Student: The target is an ImmA/IrrE family metallo-endopeptidase: MNVKTLVETYKTANPFTLADNLGIEYHYVDFPDKLKGRIVVDDEEPIILLNESIKETPMKYFVMGHELKHALDHSDLLGYYSLCYGGKGKLEREANDFAEELMYYFQKEIA

The starting minibinder is: RRASSDKLTTGEFLRIFEVMVREARAVPPENRDAKLEIIESLIHLAFHFLRENPNDGSLRLVRELIARALSLRSQ

The two are predicted to dock like this:
Amino acid sequence: MNVKTLVETYKTANPFTLADNLGIEYHYVDFPDKLKGRIVVDDEEPIILLNESIKETPMKYFVMGHELKHALDHSDLLGYYSLCYGGKGKLEREANDFAEELMYYFQKEIA
Amino acid sequence: RRASSDKLTTGEFLRIFEVMVREARAVPPENRDAKLEIIESLIHLAFHFLRENPNDGSLRLVRELIARALSLRSQ
Repeated sequence: MNVKTLVETYKTANPFTLADNLGIEYHYVDFPDKLKGRIVVDDEEPIILLNESIKETPMKYFVMGHELKHALDHSDLLGYYSLCYGGKGKLEREANDFAEELMYYFQKEIA
Repeated sequence: RRASSDKLTTGEFLRIFEVMVREARAVPPENRDAKLEIIESLIHLAFHFLRENPNDGSLRLVRELIARALSLRSQ
């Protein structure tokens, strides 16, 4: 699912509101400082975990957008457990690209 | 809805911890770095719970959960 479709469908680019509309569970937890976010999968349902350290920063929006891409498109793949913010590879690049595009729309929304 | 500002309930904490234990067990042997990263996260999660619930019962539970997380290193 691409960013433009999500934003048009749900009338927002706020990744927390999108997660709510999509029924994707998320929580803030205390993780090692290098780990800003990750997904876990409970019985085929993704759960987004965000580091408490970003909760009071604007970075939370970018990281949430990054994890939202994993929840939507990568949770069914082999190796999803290795997906985390700041990691490497094609799927991490896809999550970053998705987050960057989503933040483009979000900036316009809150301007 | 799971609001981002809410504290984890004990039930939510335990469910997430158990999911992550199962994920660590499911990591293929060749991807040892991913397994160790999950184990480190489990330890941080347990201390997070203890900080939010600083009592003797929670300390005993967290000791067990940390021991369980560390045992995954040899699996």

Where do they meet?

Tutor: Binder helix 1 lies against target H27, V40, D42 and L49, with salt bridges to E25, R38 and D42. Helix 2 follows the target from V29 to P32. Every structure and outcome here comes from computer prediction, not measurement. Each mutant is compared with the reference, the best design so far.

Student: Is binding stronger or weaker with E37D, in helix 2?

Tutor: Stronger, by prediction, so it becomes the reference. E37 only grazes target K34, whereas D37 forms a salt bridge with it. The shorter side chain apparently places the same charge better.

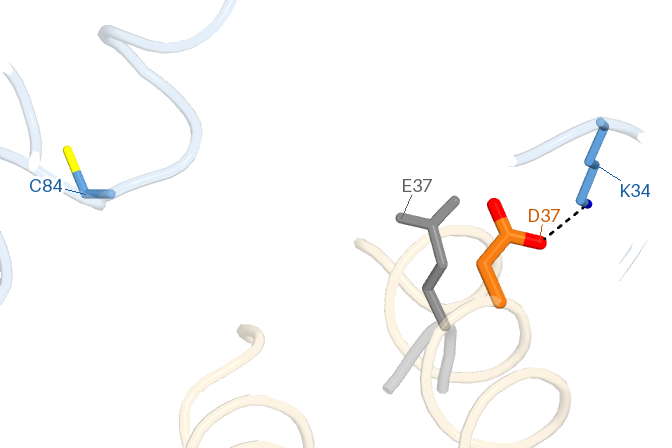
E37D near target K34 and C84, with the old side chain gray, the new one orange and target residues blue. Each close-up shows one of several predicted models, with close polar atoms joined by dashes; the text goes by what most predictions agree on, which may be fewer bonds.

Student: Does the mutant with E23H in helix 1 and V27A in the following loop hold on more tightly?

Tutor: Seemingly not; its predicted grip loosens. H23 packs against target V40 and Y81 and hydrogen-bonds to the V41 backbone, but gives up the salt bridge to R38. Binder residue 27 moves from target Y85 to Y81. The lost bridge may matter, though either mutation could contribute.

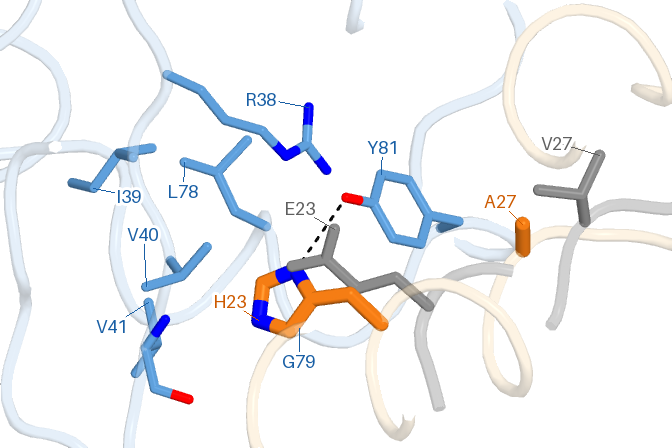
E23H and V27A with target R38, V40, V41 and Y81.

Student: Does E23K alone weaken or strengthen the grip?

Tutor: It weakens it greatly in the model. Lysine loses the bridge to target R38 and only brushes V41. Both replacements suggest that this position needs a negative charge to answer the arginine.

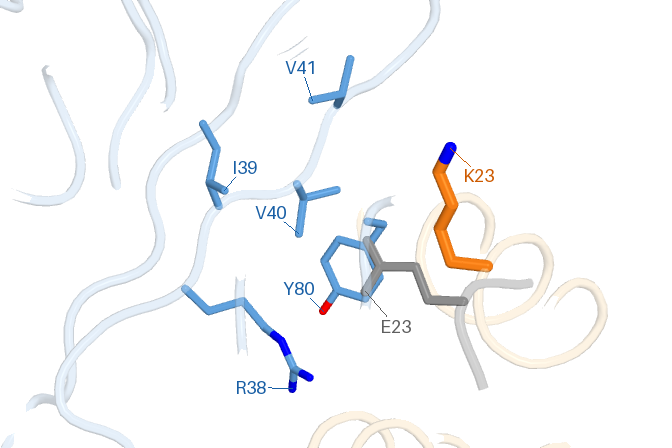
E23K with target R38, V40 and V41.

Student: In which direction do R2K, near the N-terminus, and L45R, in helix 2, push binding?

Tutor: Far downward, as predicted. K2 has less contact with target Y26, and R45 lies against target F31 where leucine packed against V29. Putting a charge in a hydrophobic contact is a plausible cost, but it isn't tested alone.

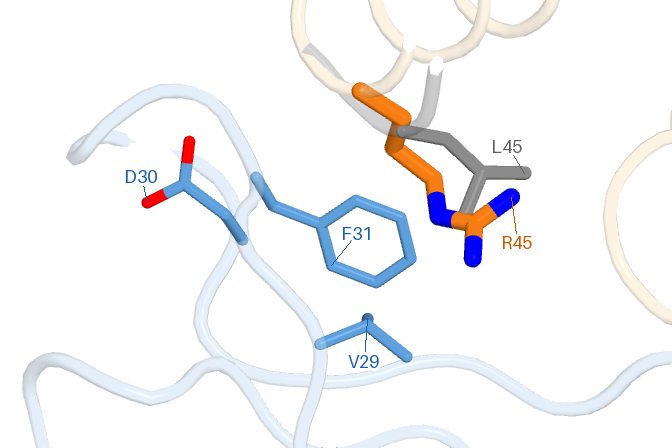
L45R with target V29, D30 and F31.

Student: How does binding shift, if at all, with R2P plus H44A in helix 2?

Tutor: Predicted binding hardly shifts, and the reference stays. P2 barely reaches target Y26, while A44 keeps target F31 but loses P32. Neither original side chain seems essential here.

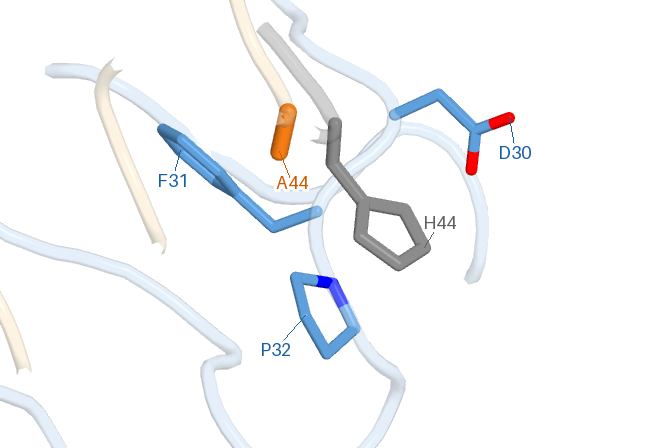
H44A with target D30, F31 and P32.

Student: Stronger or weaker with L8F, before helix 1, and H48Y, in helix 2?

Tutor: Much weaker, the model says. F8 adds target V29 to its contact with H27. Y48 still packs against target V29 and D30, but its hydrogen bond moves from the backbone of D30 to that of Y28. The larger rings may fit poorly, though the contacts don't settle it.

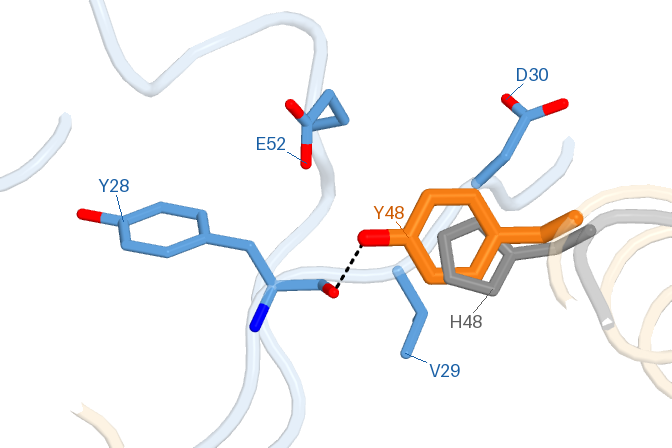
H48Y with target Y28, V29 and D30.

Student: Do A34G and R51M, both in helix 2, tighten the hold?

Tutor: Apparently not; the modelled hold loosens. G34 loses the contact with target Y85, and M51 cannot keep the salt bridge to target D30. Glycine also tends to destabilize helices. Any of these could be responsible.

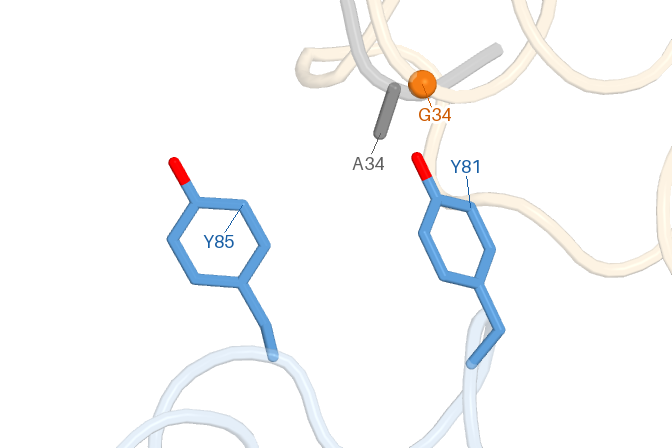
A34G with target Y81 and Y85.

Student: Does R1H at the N-terminus, with E12H in helix 1, weaken or strengthen the grip?

Tutor: The pair is predicted to weaken it. H1 skims target D20, where arginine had no steady contact. H12 replaces a like-charge approach to target E25 with a hydrogen bond. That looks helpful, so the contacts don't explain the loss.

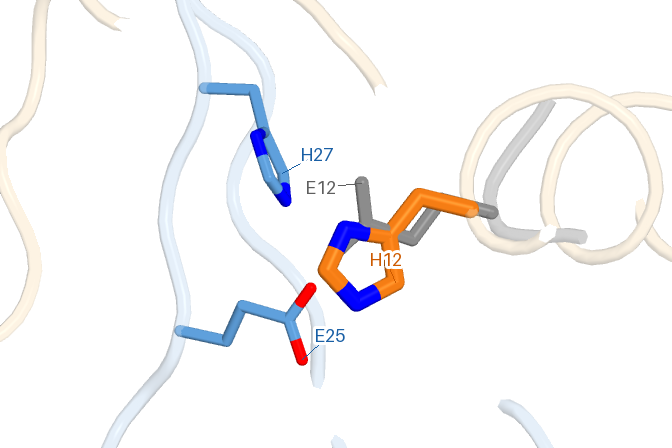
E12H with target E25 and H27.

Student: Which way do V19W, in helix 1, and H48R push binding?

Tutor: Steeply downward in the prediction, with no reliable bound arrangement left. V19 packed against target V40 and D42, and H48 bonded to the target D30 backbone. Tryptophan may be too bulky or arginine too long, but there are no trustworthy new contacts to judge by.

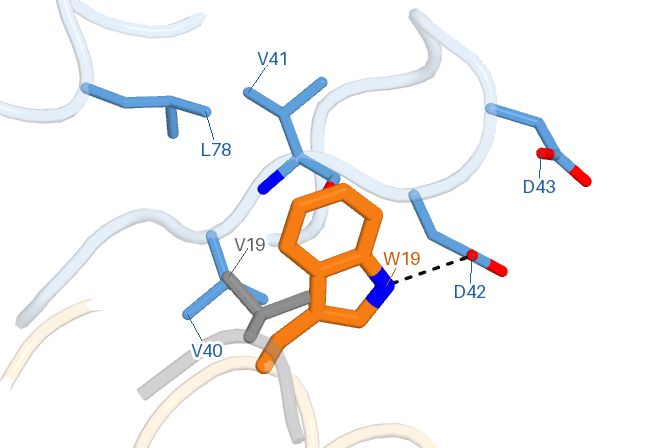
V19W with target V40, V41 and D42.

Student: Does binding shift with D6E, in the opening loop, and I16W, in helix 1?

Tutor: Computed binding falls sharply. Position 6 has no steady contact either way. W16 adds target H27 and I47 to V40 and L49, but binder R15 loses its bridge to target E25, and binder L8 and V19 lose contacts too. The big ring probably displaces its neighbors.

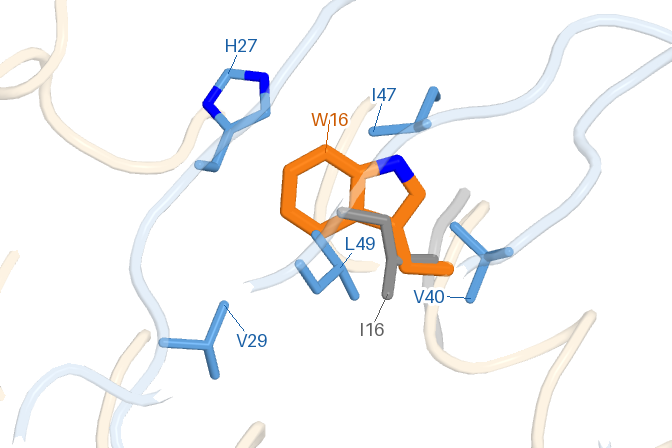
I16W with target H27, V40, I47 and L49.

Student: Stronger or weaker with S41F and H44I, both in helix 2?

Tutor: Far weaker, by prediction. Serine touched target F31, and phenylalanine also reaches L35, R38 and L49. I44 keeps target F31 and P32. Target R38 now pairs with binder D37 instead of E23, so the ring may disturb that arginine.

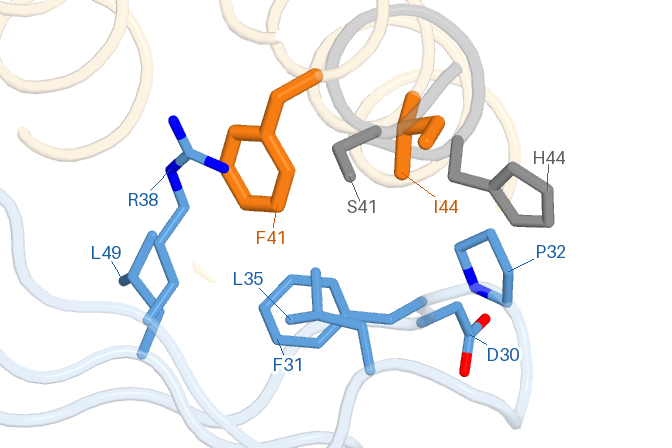
S41F and H44I with target F31, P32, L35, R38 and L49.

Student: Does the mutant with A34V and, in helix 3, S58N hold on more tightly?

Tutor: Seemingly yes; its predicted grip improves, and both mutations enter the reference. V34 packs against target Y81 as well as Y85, while binder E23 and I38 gain target Y80, and binder P28 gains Y81. Position 58 makes no steady contact, so better packing on the tyrosines is the likelier cause, though unproven.

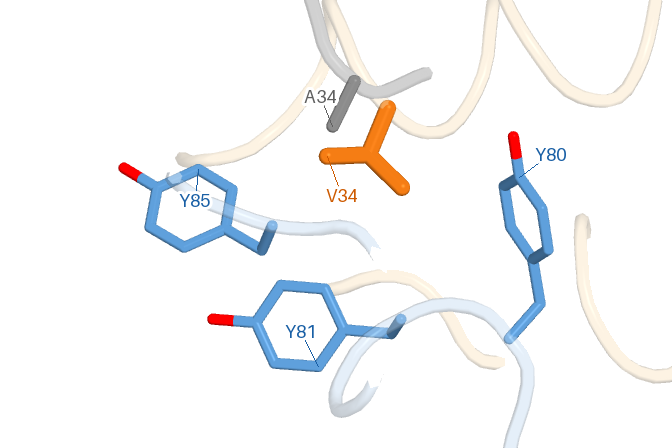
A34V with target Y80, Y81 and Y85.

Student: Do V19A and S41Q weaken or strengthen the grip?

Tutor: They strengthen it in the model, and both join the reference. A19 keeps target D42 but lets go of V40. Q41 keeps target F31, adds L35 and hydrogen-bonds to R38. Glutamine seems suited to this mixed surface, with a stem for packing and a polar tip, but the gain belongs to the pair.

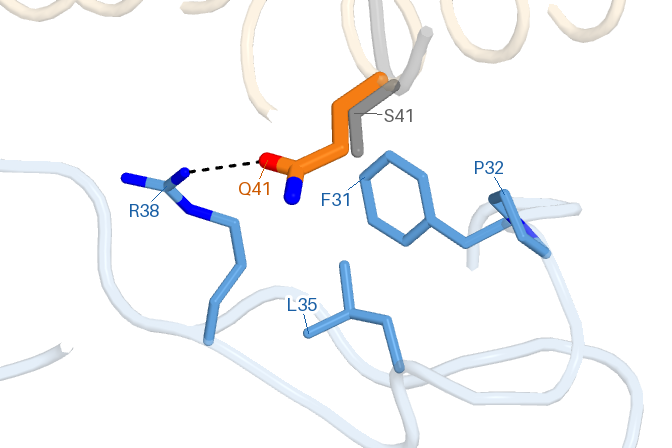
S41Q with target F31, L35 and R38.

Student: In which direction do H44K and H48I push binding?

Tutor: Far downward, as computed. In this reference both histidines hydrogen-bond to the target D30 backbone, and H48 also to that of Y28. All those bonds vanish, leaving K44 on target P32 and I48 on D30, and binder L45 loses target V29. Isoleucine's side chain cannot hydrogen-bond, which probably contributes.

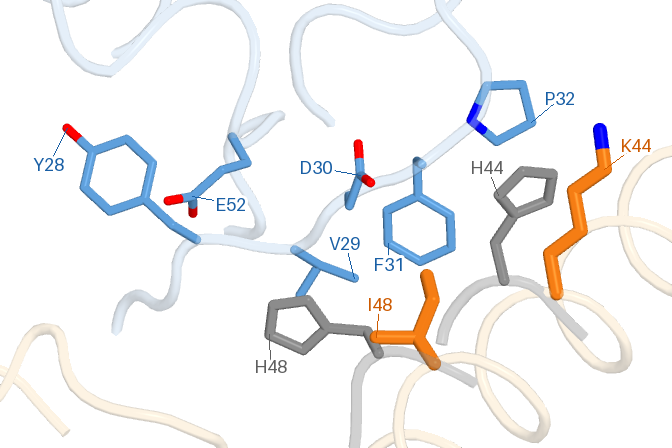
H44K and H48I with target Y28, V29, D30, F31 and P32.

Student: How does binding shift with R15T, in helix 1?

Tutor: The prediction barely moves, so R15 stays. Threonine gives up salt bridges to target E25 and D42 and merely packs against D42. Those bridges apparently add little, perhaps because water competes for the charges.

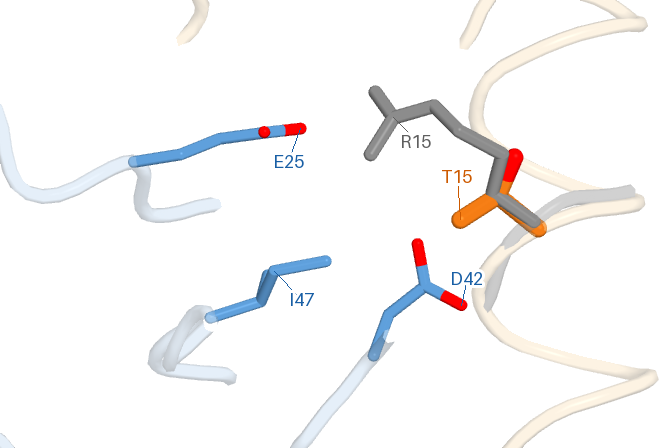
R15T with target E25, D42 and I47.

Student: Stronger or weaker with V34L and Q41F?

Tutor: Weaker, the model says. L34 still meets target Y81 and Y85, but binder V27 and P28 lose Y81. F41 reaches target L49 while losing L35 and the hydrogen bond to R38. Either larger side chain might be hard to accommodate.

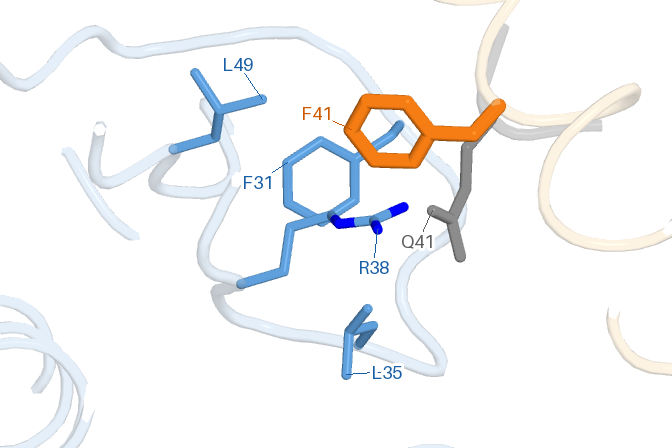
Q41F with target F31, L35, R38 and L49.

Student: Does P28A, in the loop between helices 1 and 2, tighten the hold?

Tutor: Seemingly not; the predicted grip stays similar and the reference is unchanged. Alanine loses proline's contact with target Y81, as does binder V27, so this loop packing looks dispensable.

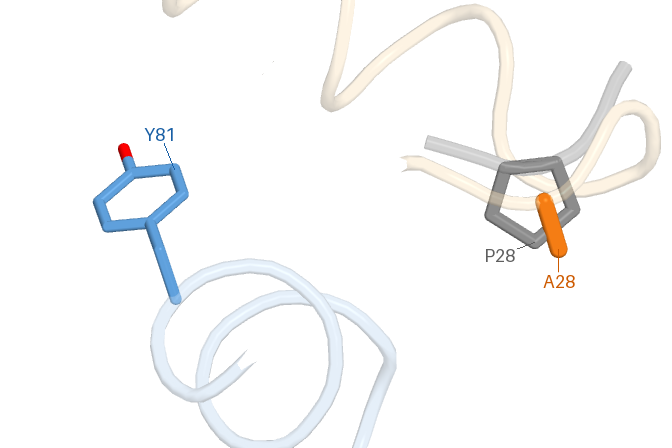
P28A with target Y81.

Student: Do Q41I and H44L weaken or strengthen the grip?

Tutor: They are predicted to weaken it. I41 touches target F31, L35 and R38 without the hydrogen bond. L44 keeps target P32 but loses F31 and the D30 backbone bond, and binder D37 loses its bridge to target K34. Packing alone apparently doesn't replace these polar contacts.

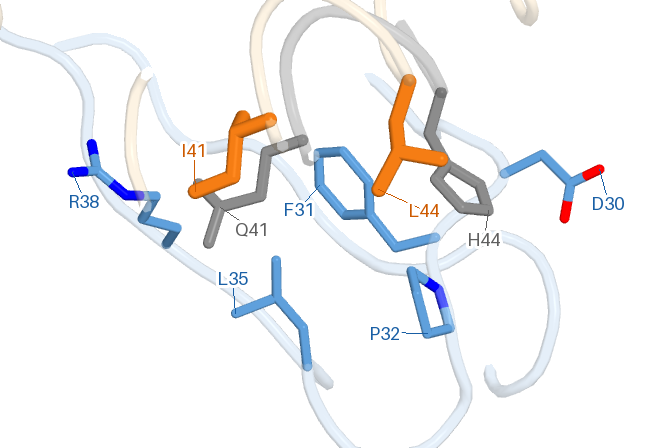
Q41I and H44L with target D30, F31, P32, L35 and R38.

Student: Which design is best overall?

Tutor: The one carrying V19A, A34V, E37D, S41Q and S58N, predicted to bind far better than the start, with a confidently modelled interface: RRASSDKLTTGEFLRIFEAMVREARAVPPENRDVKLDIIEQLIHLAFHFLRENPNDGNLRLVRELIARALSLRSQ

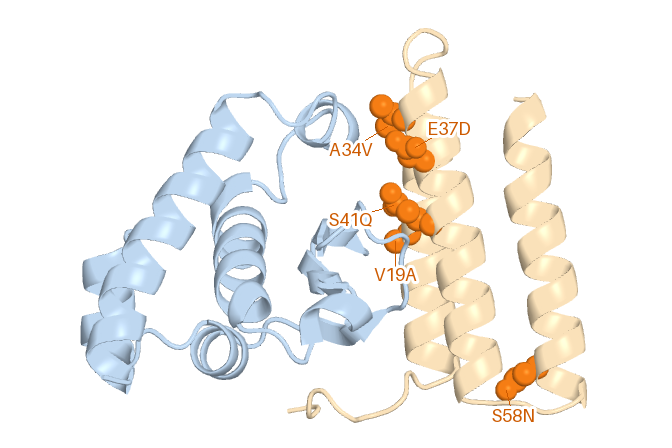
The final complex, with the target pale blue, the binder pale orange and side chains that differ from the start as orange spheres.

Student: What does this target want from a binder?

Tutor: Most clearly, the predictions favor glutamate at binder position 23 for target R38, and aspartate at 37 for target K34. From paired mutations, they also favor valine at 34 against the target tyrosines, glutamine at 41 between target F31, L35 and R38, and histidine at 48 bonding to the target backbone. Modest hydrophobic residues at 16, 19 and 45 appear suitable, while 15 and 28 each tolerate a smaller residue.

The predictions argue against lysine at 23 and, less certainly, against arginine at 45, bulky aromatics at 16, 19 or 41, and replacing H48. They favor well-placed polar partners and snug packing over side chains that simply touch more of the target.